# Designing a minibinder against a 1,3-beta-glucan synthase regulator

The starting design is a helical minibinder of 75 residues that the model cannot place on its target with any confidence. That target is a 1,3-beta-glucan synthase regulator from Eubacteriales, possibly a single domain of it. All structures and binding outcomes here are computed, and none has been measured.

Target sequence: MSIIGEFNKEFRIDVSCDASDEKEINTLINFASIKIPAEYLELIREKTELEISIQNKKYIRIWGASGCIEMNDAYYIQKYIPSSLAIGDDEDGNAIVYADGKNGFGVYVVAFNDIDADEMKFIARSLREIFILGIGIEKLLAL

Starting design: NRYKPALLYEARMRIRRIAHRLGLTDEETAELYEFAEKVIDENIDEVKTFEEAEKFSSEVKELLEELGEYYKEKR

Structure prediction before any mutation:
């Protein structure tokens, strides 16, 4: 059941916070313009504010429910990509987003200073593909 | 100001990683939070565009790293 317990060995969680509570999760669900993938909700019900090392070379962050709302609102994510939800970043100016893009619905990356559906780069179909199967690691490291 | 909540959230995430990397105490970490809030509050009126927000965010990161290293050295 635990997605974190199944993480590919290339990923290491160095910092995290406690789970989002159900009130925060319900607020996020009402905020979102997409049906939030169950994998993300399952993840933040376990731990939030994840700081994840990729091969000891780069960090990515996965936000908790309240931070997710704040960041999407602040950067106008849904204004520029209506069917999307940003759920994290690479600490280097790139947002990690669920979106319905050219490769279908999946996980994409887009620069915070150029939030544009045509500029999104496809990473994988899901967080499970990234964190469990290790798909998209080379793309994440190339950012 | 539209950018303030995101800048505060980003600063909090950076502080947690800095504290972890440097082994800062809870007191030192709390001082980084207070410092970040003060710096952001004092300068937010100068932040009007995405480019200015990104530049300011980077400056806050550098200040937090410097202050974190200062606390580590004083121990």
């Amino acid at each position: 059941m635990s997605i974190i317990g199944e993480f590919n060995k290339e990923f290491r969680i160095d910092v995290s916070c406690d789970a989002s509570d159900e009130k925060e999760i319900n607020t996020l669900i009402n905020f979102a313009s997409i049906k939030i993938p169950a994998e993300y909700l399952e993840l933040i019900r376990e731990k939030t504010e994840l700081e994840i090392s990729i091969q000891n070379k780069k960090y990515i962050r996965i936000w908790g429910a309240s931070g997710c709302i704040e960041m999407n609102d602040a950067y106008y994510i849904q204004k520029y990509i209506p069917s999307s939800l940003a759920i994290g970043d690479d600490e280097d100016g790139n947002a990690i987003v669920y979106a319905d893009g050219k490769n279908g619905f999946g996980v994409y990356v887009v620069a915070f200073n150029d939030i544009d559906a045509d500029e999104m780069k496809f990473i994988a179909r899901s967080l499970r593909e990234i964190f469990i199967l290790g798909i998209g690691i080379e793309k994440l490291l190339a950012l | 100001n539209r950018y303030k909540p995101a800048l505060l959230y980003e600063a909090r995430m950076r502080i947690r990683r800095i504290a972890h990397r440097l082994g800062l105490t809870d007191e030192e970490t709390a001082e980084l939070y207070e410092f970040a809030e003060k710096v952001i509050d004092e300068n937010i009126d100068e932040v009007k565009t995405f480019e200015e927000a990104e530049k300011f965010s980077s400056e806050v990161k550098e200040l937090l790293e410097e202050l974190g290293e200062y606390y580590k050295e004083k121990r």

Each round makes substitutions in the incumbent, the best binder so far, and is judged against it.

1. What happens with glutamate in place of Tyr9 in the binder's first helix and tyrosine in place of Phe50 in its third? Neither original residue has contacts that can be assigned. Predicted affinity is lower, and the starting design stays. The variant has no dependable position either, so the loss cannot be traced to a contact or to one substitution.

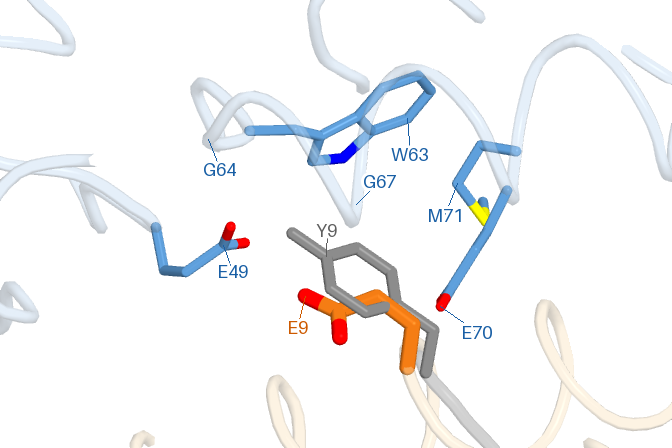
Glutamate (orange) in place of Tyr9 (gray), with target residues in blue, including Glu49, Trp63 and Met71. The close-ups each come from a single predicted structure, whose polar contacts are dashed; the text follows the consensus of the predictions, so the two can differ.

2. How does glutamine in place of Tyr9 fare alone? It lowers predicted affinity. The binder's placement remains uncertain, but glutamine is neutral, which suggests that losing the aromatic ring is costly even when no charge is added.

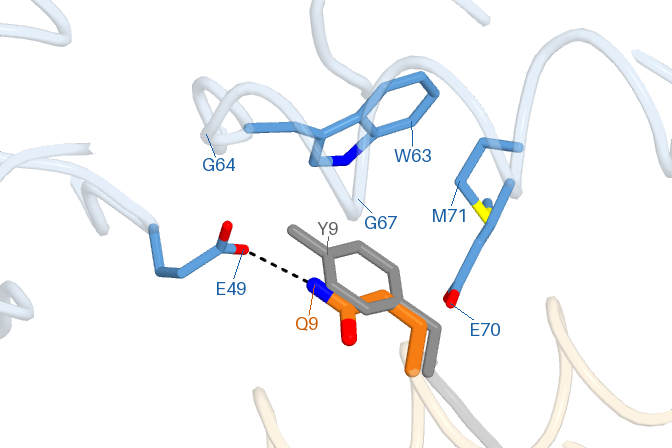
Glutamine in place of Tyr9, with the target's Glu49, Trp63, Gly67 and Met71.

3. What about leucine in place of Arg2, in the loop before the first helix? Predicted affinity falls. A charged hydrogen-bond donor has become a hydrophobic group, but there are no reliable contacts to explain the result.

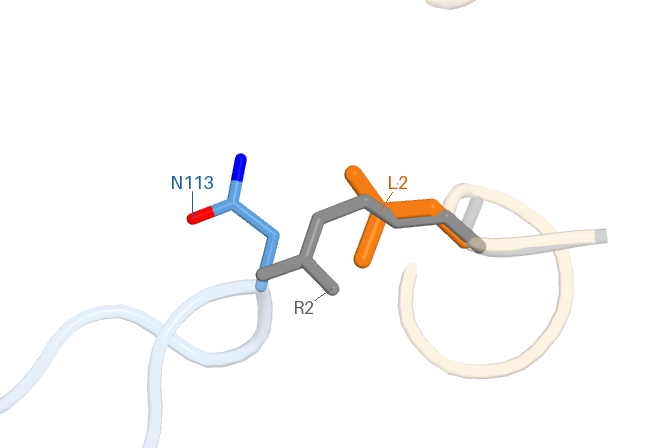
Leucine in place of Arg2, with the target's Asn113 and the old binder laid onto the new pose.

4. What comes of tyrosines in place of both Glu10 and Arg14 on the first helix? Predicted affinity is about the same, and the incumbent stays. Trading these opposite charges for aromatic rings leaves the binder's position unresolved.

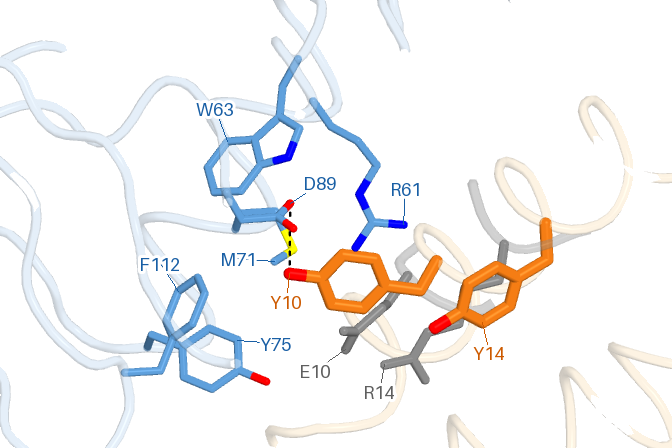
Tyrosines in place of Glu10 and Arg14, with the target's Arg61, Trp63, Met71 and Tyr75.

5. How does the design respond to tyrosine in place of Hi­s20 on the first helix and asparagine in place of Glu54 on the third? Predicted affinity hardly changes, so neither is kept. This variant can be placed, with Tyr20 against the target's Asp14 and Val15 and Asn54 grazing the target's Tyr75, Phe112 and Asn113, but those contacts bring no evident advantage.

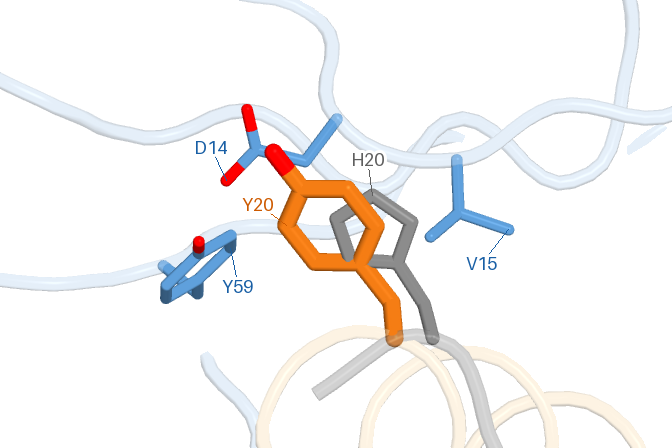
Tyrosine in place of His20, with the target's Asp14, Val15 and Tyr59.

6. What does glutamate in place of Tyr9 do by itself? Predicted affinity is lower, so this substitution could account for the loss in round 1 without the change at position 50. No trustworthy contacts show why.

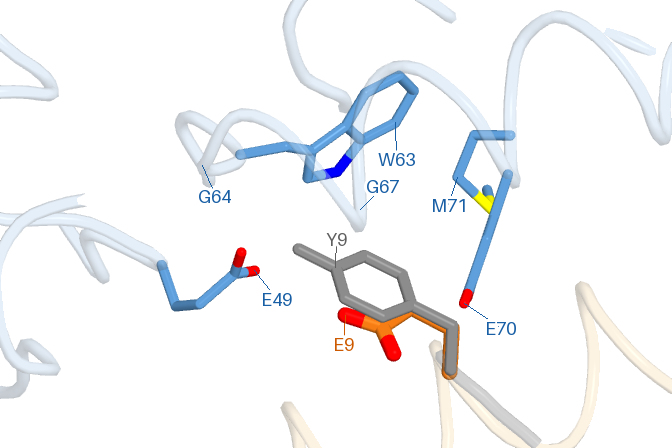
Glutamate in place of Tyr9, with the target's Glu49, Trp63, Glu70 and Met71.

7. What follows from aspartate in place of Tyr9 and phenylalanine in place of Glu10? The pair lowers predicted affinity, and the placement is again uncertain. Every variant lacking Tyr9 has lost ground, and a ring at the neighbouring position apparently does not make up for it.

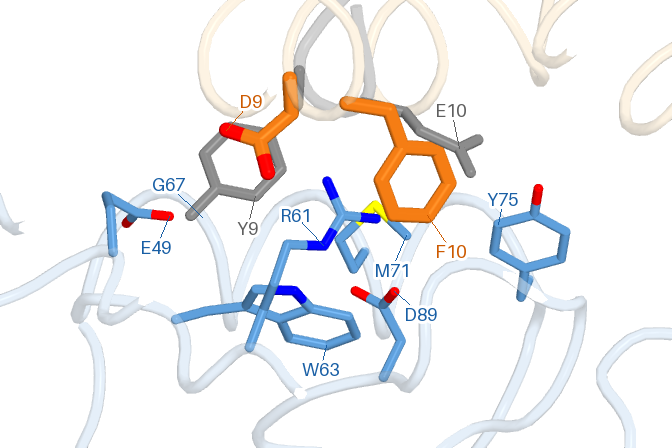
Aspartate in place of Tyr9 and phenylalanine in place of Glu10, with the target's Glu49, Arg61, Trp63 and Met71.

8. What happens with leucines in place of Met13 and Arg16, first-helix residues with no assignable partners? Predicted affinity is higher, and this variant becomes the incumbent. It adopts a definite position, with Leu13 against the target's Glu49 and Arg61, and Leu16 against the target's Val15 and Cys17. Leucine favours helices and can pack on the carbon stems of charged side chains, which may help seat the binder. Neither substitution is tested alone.

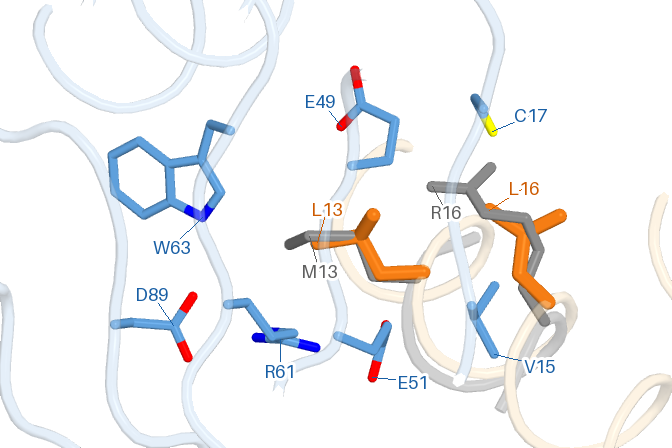
Leucines in place of Met13 and Arg16, with the target's Val15, Cys17, Glu49 and Arg61.

9. What about lysine in place of Arg2 and phenylalanine in place of Leu13? Arg2 lies against the target's Asp73 and Tyr76, forming a salt bridge with Asp73 and hydrogen bonds to its backbone and to Tyr76. Leu13 rests on the target's Glu49 and Arg61. Predicted affinity is far lower, and the defined binding position is lost. The ring may be too bulky for the leucine's site, though lysine also cannot reproduce all of arginine's hydrogen bonding.

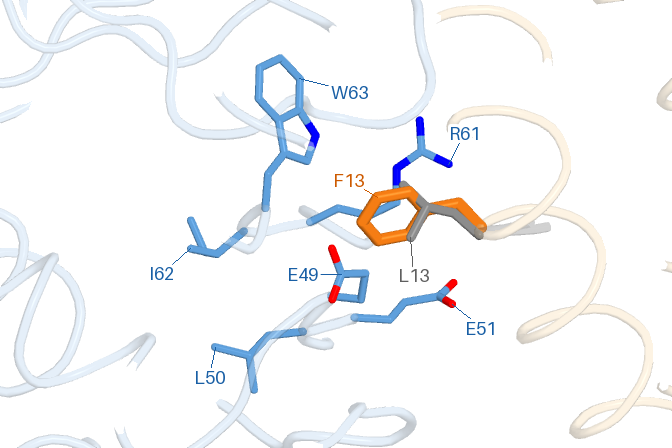
Phenylalanine in place of Leu13, with the target's Glu49, Glu51, Arg61 and Trp63.

10. How do isoleucine in place of Arg2 and tyrosine in place of Leu13 compare with the incumbent? The same contacts are involved as in round 9. Predicted affinity drops steeply, and the model cannot settle on a placement. This fits a size limit at position 13, but the loss of Arg2 again prevents a firm conclusion.

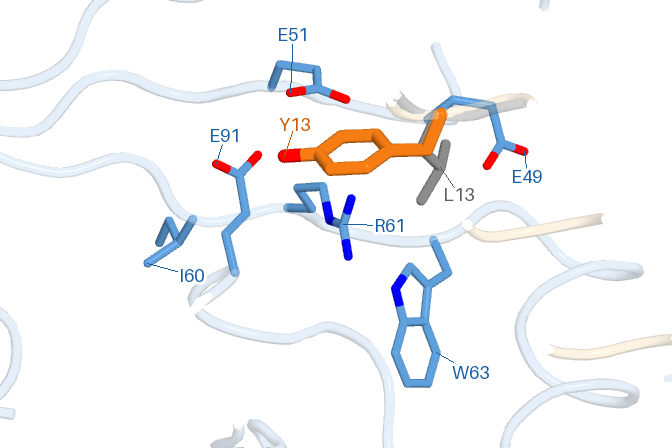
Tyrosine in place of Leu13, laid onto the earlier design's pose, with the target's Glu49, Glu51, Arg61 and Trp63.

11. What results from leucine in place of Arg12 and tyrosine in place of Phe50? Arg12 only brushes the target's Cys17 and Glu49, while Phe50 leans on the target's Tyr75 and Asn113. Predicted affinity is essentially level, so the incumbent stays. Leu12 finds no lasting partner, and Tyr50 keeps the old packing while adding the target's Phe112. Arg2 trades its salt bridge for a hydrogen bond to the backbone of the target's Ala74. These shifts may be minor, or may cancel.

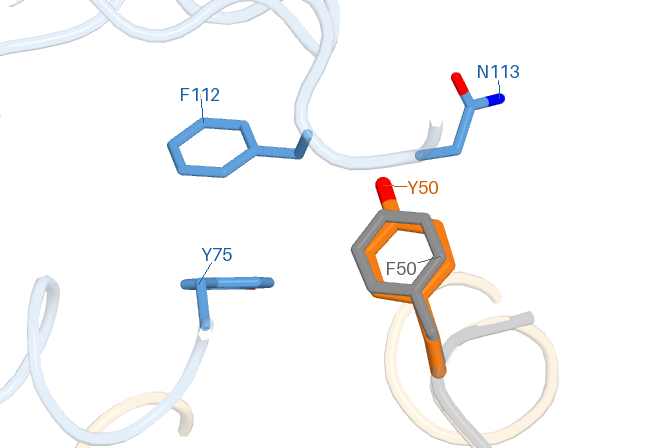
Tyrosine in place of Phe50, with the target's Tyr75, Phe112 and Asn113.

12. What does asparagine in place of Phe50 do, given that the ring sits against the target's Tyr75 and Asn113? Predicted affinity is far higher, and the substitution is kept. Asn50 still touches the target's Tyr75 and now hydrogen-bonds to the backbone there and at Phe112. A short amide probably satisfies backbone groups that a phenyl ring can only cover. Elsewhere, Ala6 and Glu10 meet the target's Met71, and Arg2 bonds to the backbone of the target's Ala74. Glu10 gives up a salt bridge with the target's Arg61 but escapes the like charge of the target's Asp89.

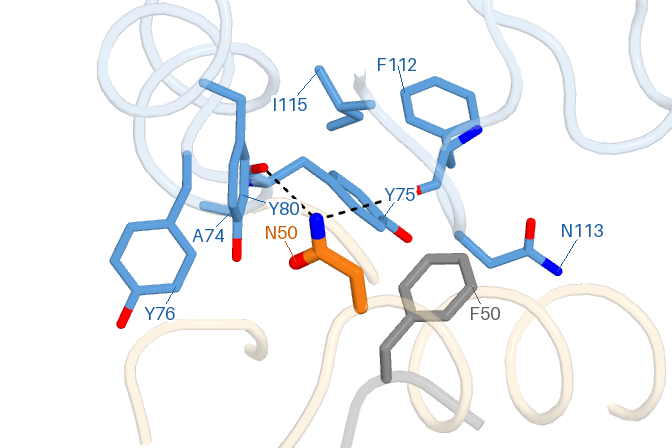
Asparagine in place of Phe50, with the target's Tyr75, Tyr80, Phe112 and Asn113.

13. What happens with glycine in place of Pro5 and histidine in place of Arg17, both on the first helix? Pro5 skims the target's Glu70. Arg17 lies on the target's Glu51 and Tyr59 and forms salt bridges with its Glu51 and Glu91. Predicted affinity rises, and both are carried forward. His17 retains the packing and hydrogen-bonds to Glu51. Gly5 still just reaches Glu70, but the backbone of the binder's Ala6 now bonds to that glutamate as Ala6 leaves the target's Met71. Removing proline may let the helix start adjust, although either substitution could supply the gain.

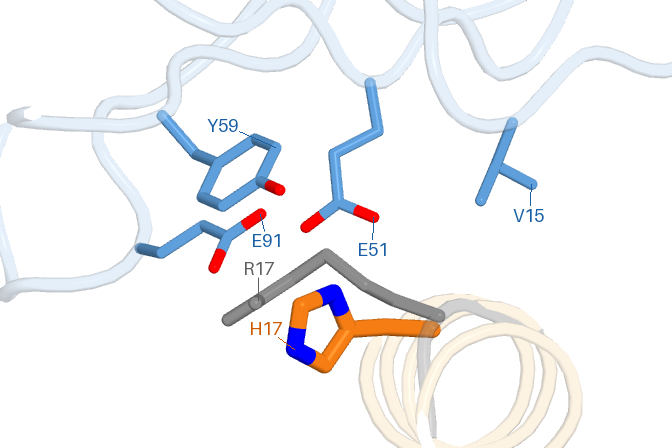
Histidine in place of Arg17, with the target's Val15, Glu51, Tyr59 and Glu91.

14. How do tryptophan in place of Arg2 and asparagine in place of His17 fare? Arg2 engages the target's Asp73, Ala74 and Tyr76, and His17 the target's Glu51 and Tyr59. Predicted affinity is lower. Trp2 covers the same patch and keeps the backbone hydrogen bonds, but lacks the salt bridge and the bond to Tyr76. Asn17 holds on to Glu51 but loses Tyr59. The lost interaction with either target tyrosine could be responsible.

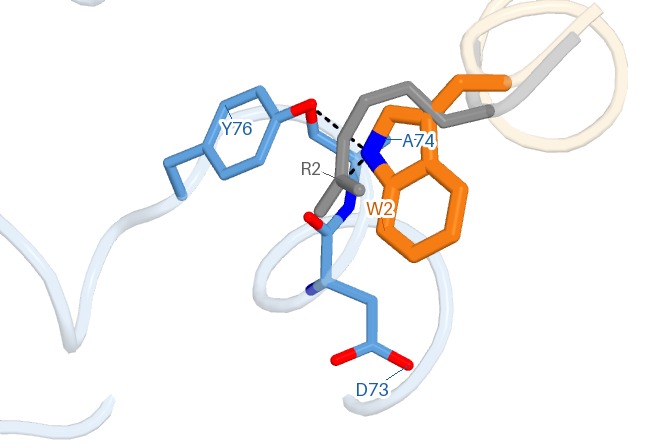
Tryptophan in place of Arg2, with the target's Asp73, Ala74 and Tyr76.

15. What about glutamate in place of Arg2, reversing the charge that pairs with the target's Asp73? Predicted affinity is about unchanged, and Arg2 stays. Glu2 loses the salt bridge and backbone bonds, yet still touches and hydrogen-bonds to the target's Tyr76. That polar contact may therefore matter more than positive charge.

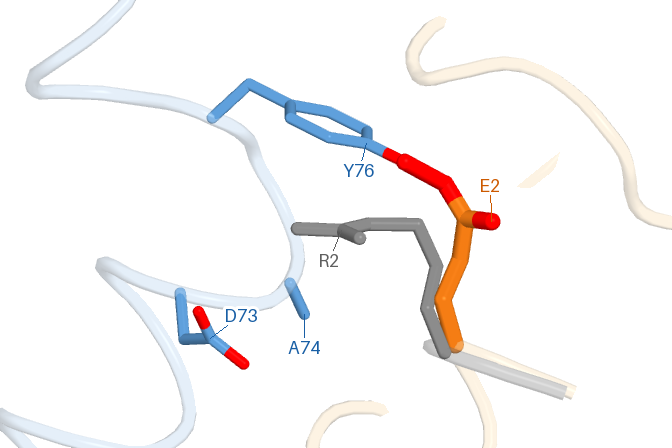
Glutamate in place of Arg2, with the target's Asp73, Ala74 and Tyr76.

16. What follows from lysine in place of Gly5 and glutamine in place of Asn50? Gly5 grazes the target's Glu70, and Asn50 bonds to the target's backbone at Tyr75 and Phe112. Predicted affinity is much lower. Gln50 keeps the Tyr75 bond and reaches the target's Tyr80, but misses Phe112. Lys5 lies against Glu70, while hydrogen bonds from the binder's Ala6 to Glu70 and its Glu10 to Tyr75 disappear. The longer amide may fit poorly, and lysine may displace the helix start.

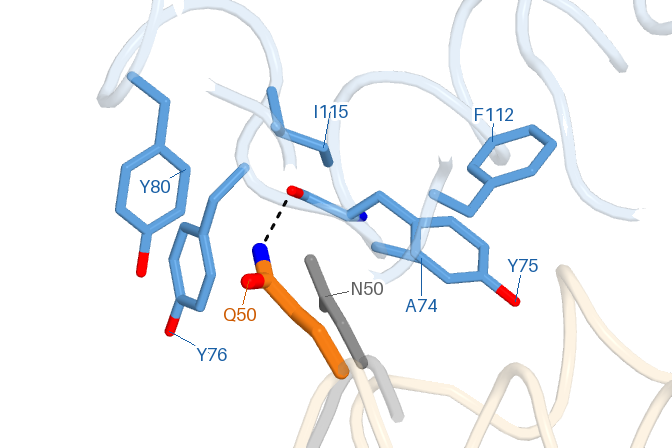
Glutamine in place of Asn50, with the target's Tyr75, Tyr80 and Phe112.

17. What comes of aspartate in place of Arg14 and valine in place of Glu54? Arg14 forms a salt bridge with the target's Glu91 and lies near the target's Arg61, while Glu54 touches the target's Gly93. Predicted affinity is higher, and the variant takes over. The binder's Asp14 now pairs with Arg61, and Val54 nestles against the target's Phe112 and Asn113. His17 adds a hydrogen bond to Glu91, and Glu10 gains packing on the target's Tyr75. Both the switch from repulsion to attraction and the hydrophobic contact plausibly help, though their shares are unknown.

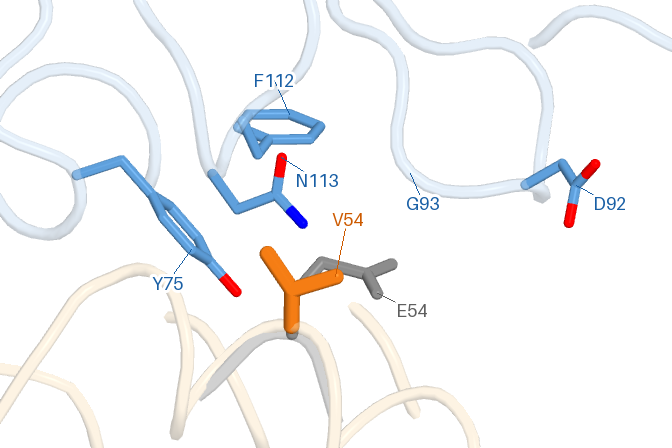
Valine in place of Glu54, with the target's Gly93, Phe112 and Asn113.

18. How does the design respond to lysine in place of His17 and leucine in place of Asn50? His17 bonds to the target's Glu51 and Glu91 and rests on its Tyr59, while Asn50 bonds to the target's backbone. Predicted affinity declines. Lys17 forms salt bridges with both glutamates and keeps Tyr59. Leu50 touches the target's Tyr75 and Asn113, but its side chain cannot hydrogen-bond, and the binder's Tyr3 and Ala53 lose Tyr75. Those losses probably outweigh the salt bridges and a new bond from His20 to the backbone of the target's Asp14.

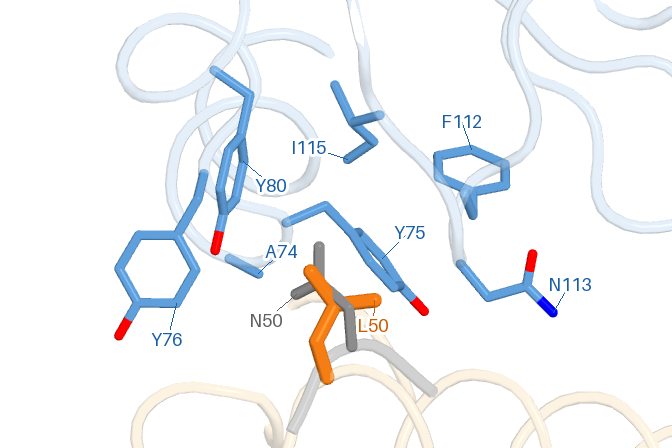
Leucine in place of Asn50, with the target's Tyr75, Phe112 and Asn113.

19. What happens with tryptophan in place of Ala6 and threonine in place of His17? Ala6 bonds through its backbone to the target's Glu70, and His17 contacts the target's Glu51, Tyr59 and Glu91. Predicted affinity is far lower, and the binder can no longer be placed reliably. Tryptophan may crowd a close approach, or threonine may be too short to reach histidine's partners.

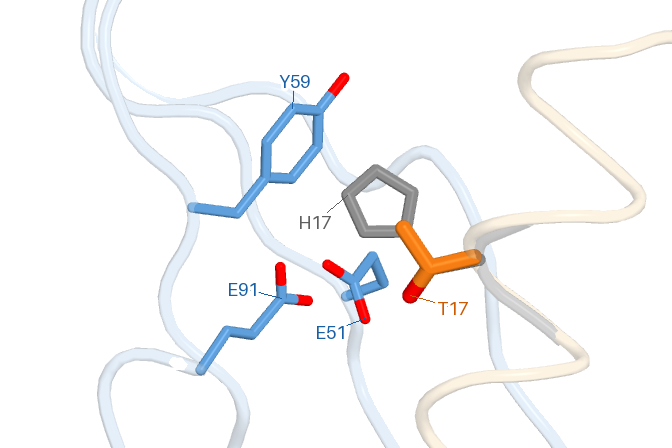
Threonine in place of His17, laid onto the earlier design's pose, with the target's Glu51, Tyr59 and Glu91.

The best design overall comes from round 17 and carries Gly5, Leu13, Asp14, Leu16, His17, Asn50 and Val54. Its predicted affinity is far higher than that of the start, and its interface is modelled with confidence.

Final design: NRYKGALLYEARLDILHIAHRLGLTDEETAELYEFAEKVIDENIDEVKTNEEAVKFSSEVKELLEELGEYYKEKR

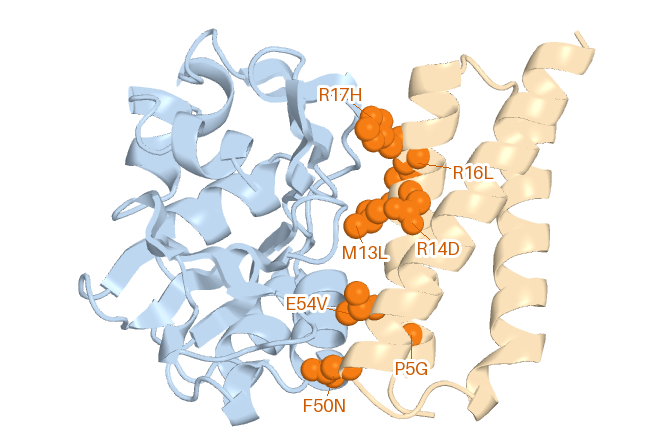
The final complex, with the target pale blue, the binder pale orange and side chains that differ from the start as orange spheres.

On the binder's third helix, the predictions favour asparagine at position 50, bonded to the target's backbone at Tyr75 and Phe112. This is the only gain traced to a single substitution. The binder's Tyr3, Glu10 and Ala53 also gather around Tyr75, and a small hydrophobic residue at 54 suits the target's Phe112 and Asn113.

On the first helix, they favour tyrosine at 9, which in the final model bonds to the target's Glu49 and lies against its Trp63, Gly67 and Met71. They also favour leucine at 13 and an acid at 14 beside the target's Arg61, and a side chain at 17, such as histidine, that bonds to the target's Glu51 and Glu91 while reaching its Tyr59. Leu16 arrives with a gain but is not among the final contacts. Position 2 appears to need a polar group that reaches the target's Tyr76, with either charge tolerated.

The predictions argue against replacing Tyr9 with an acid or amide. Less certainly, since these substitutions come paired with others, they disfavour aromatic rings at 13, bulky residues at 5 and 6, short side chains at 17, and glutamine or leucine at 50.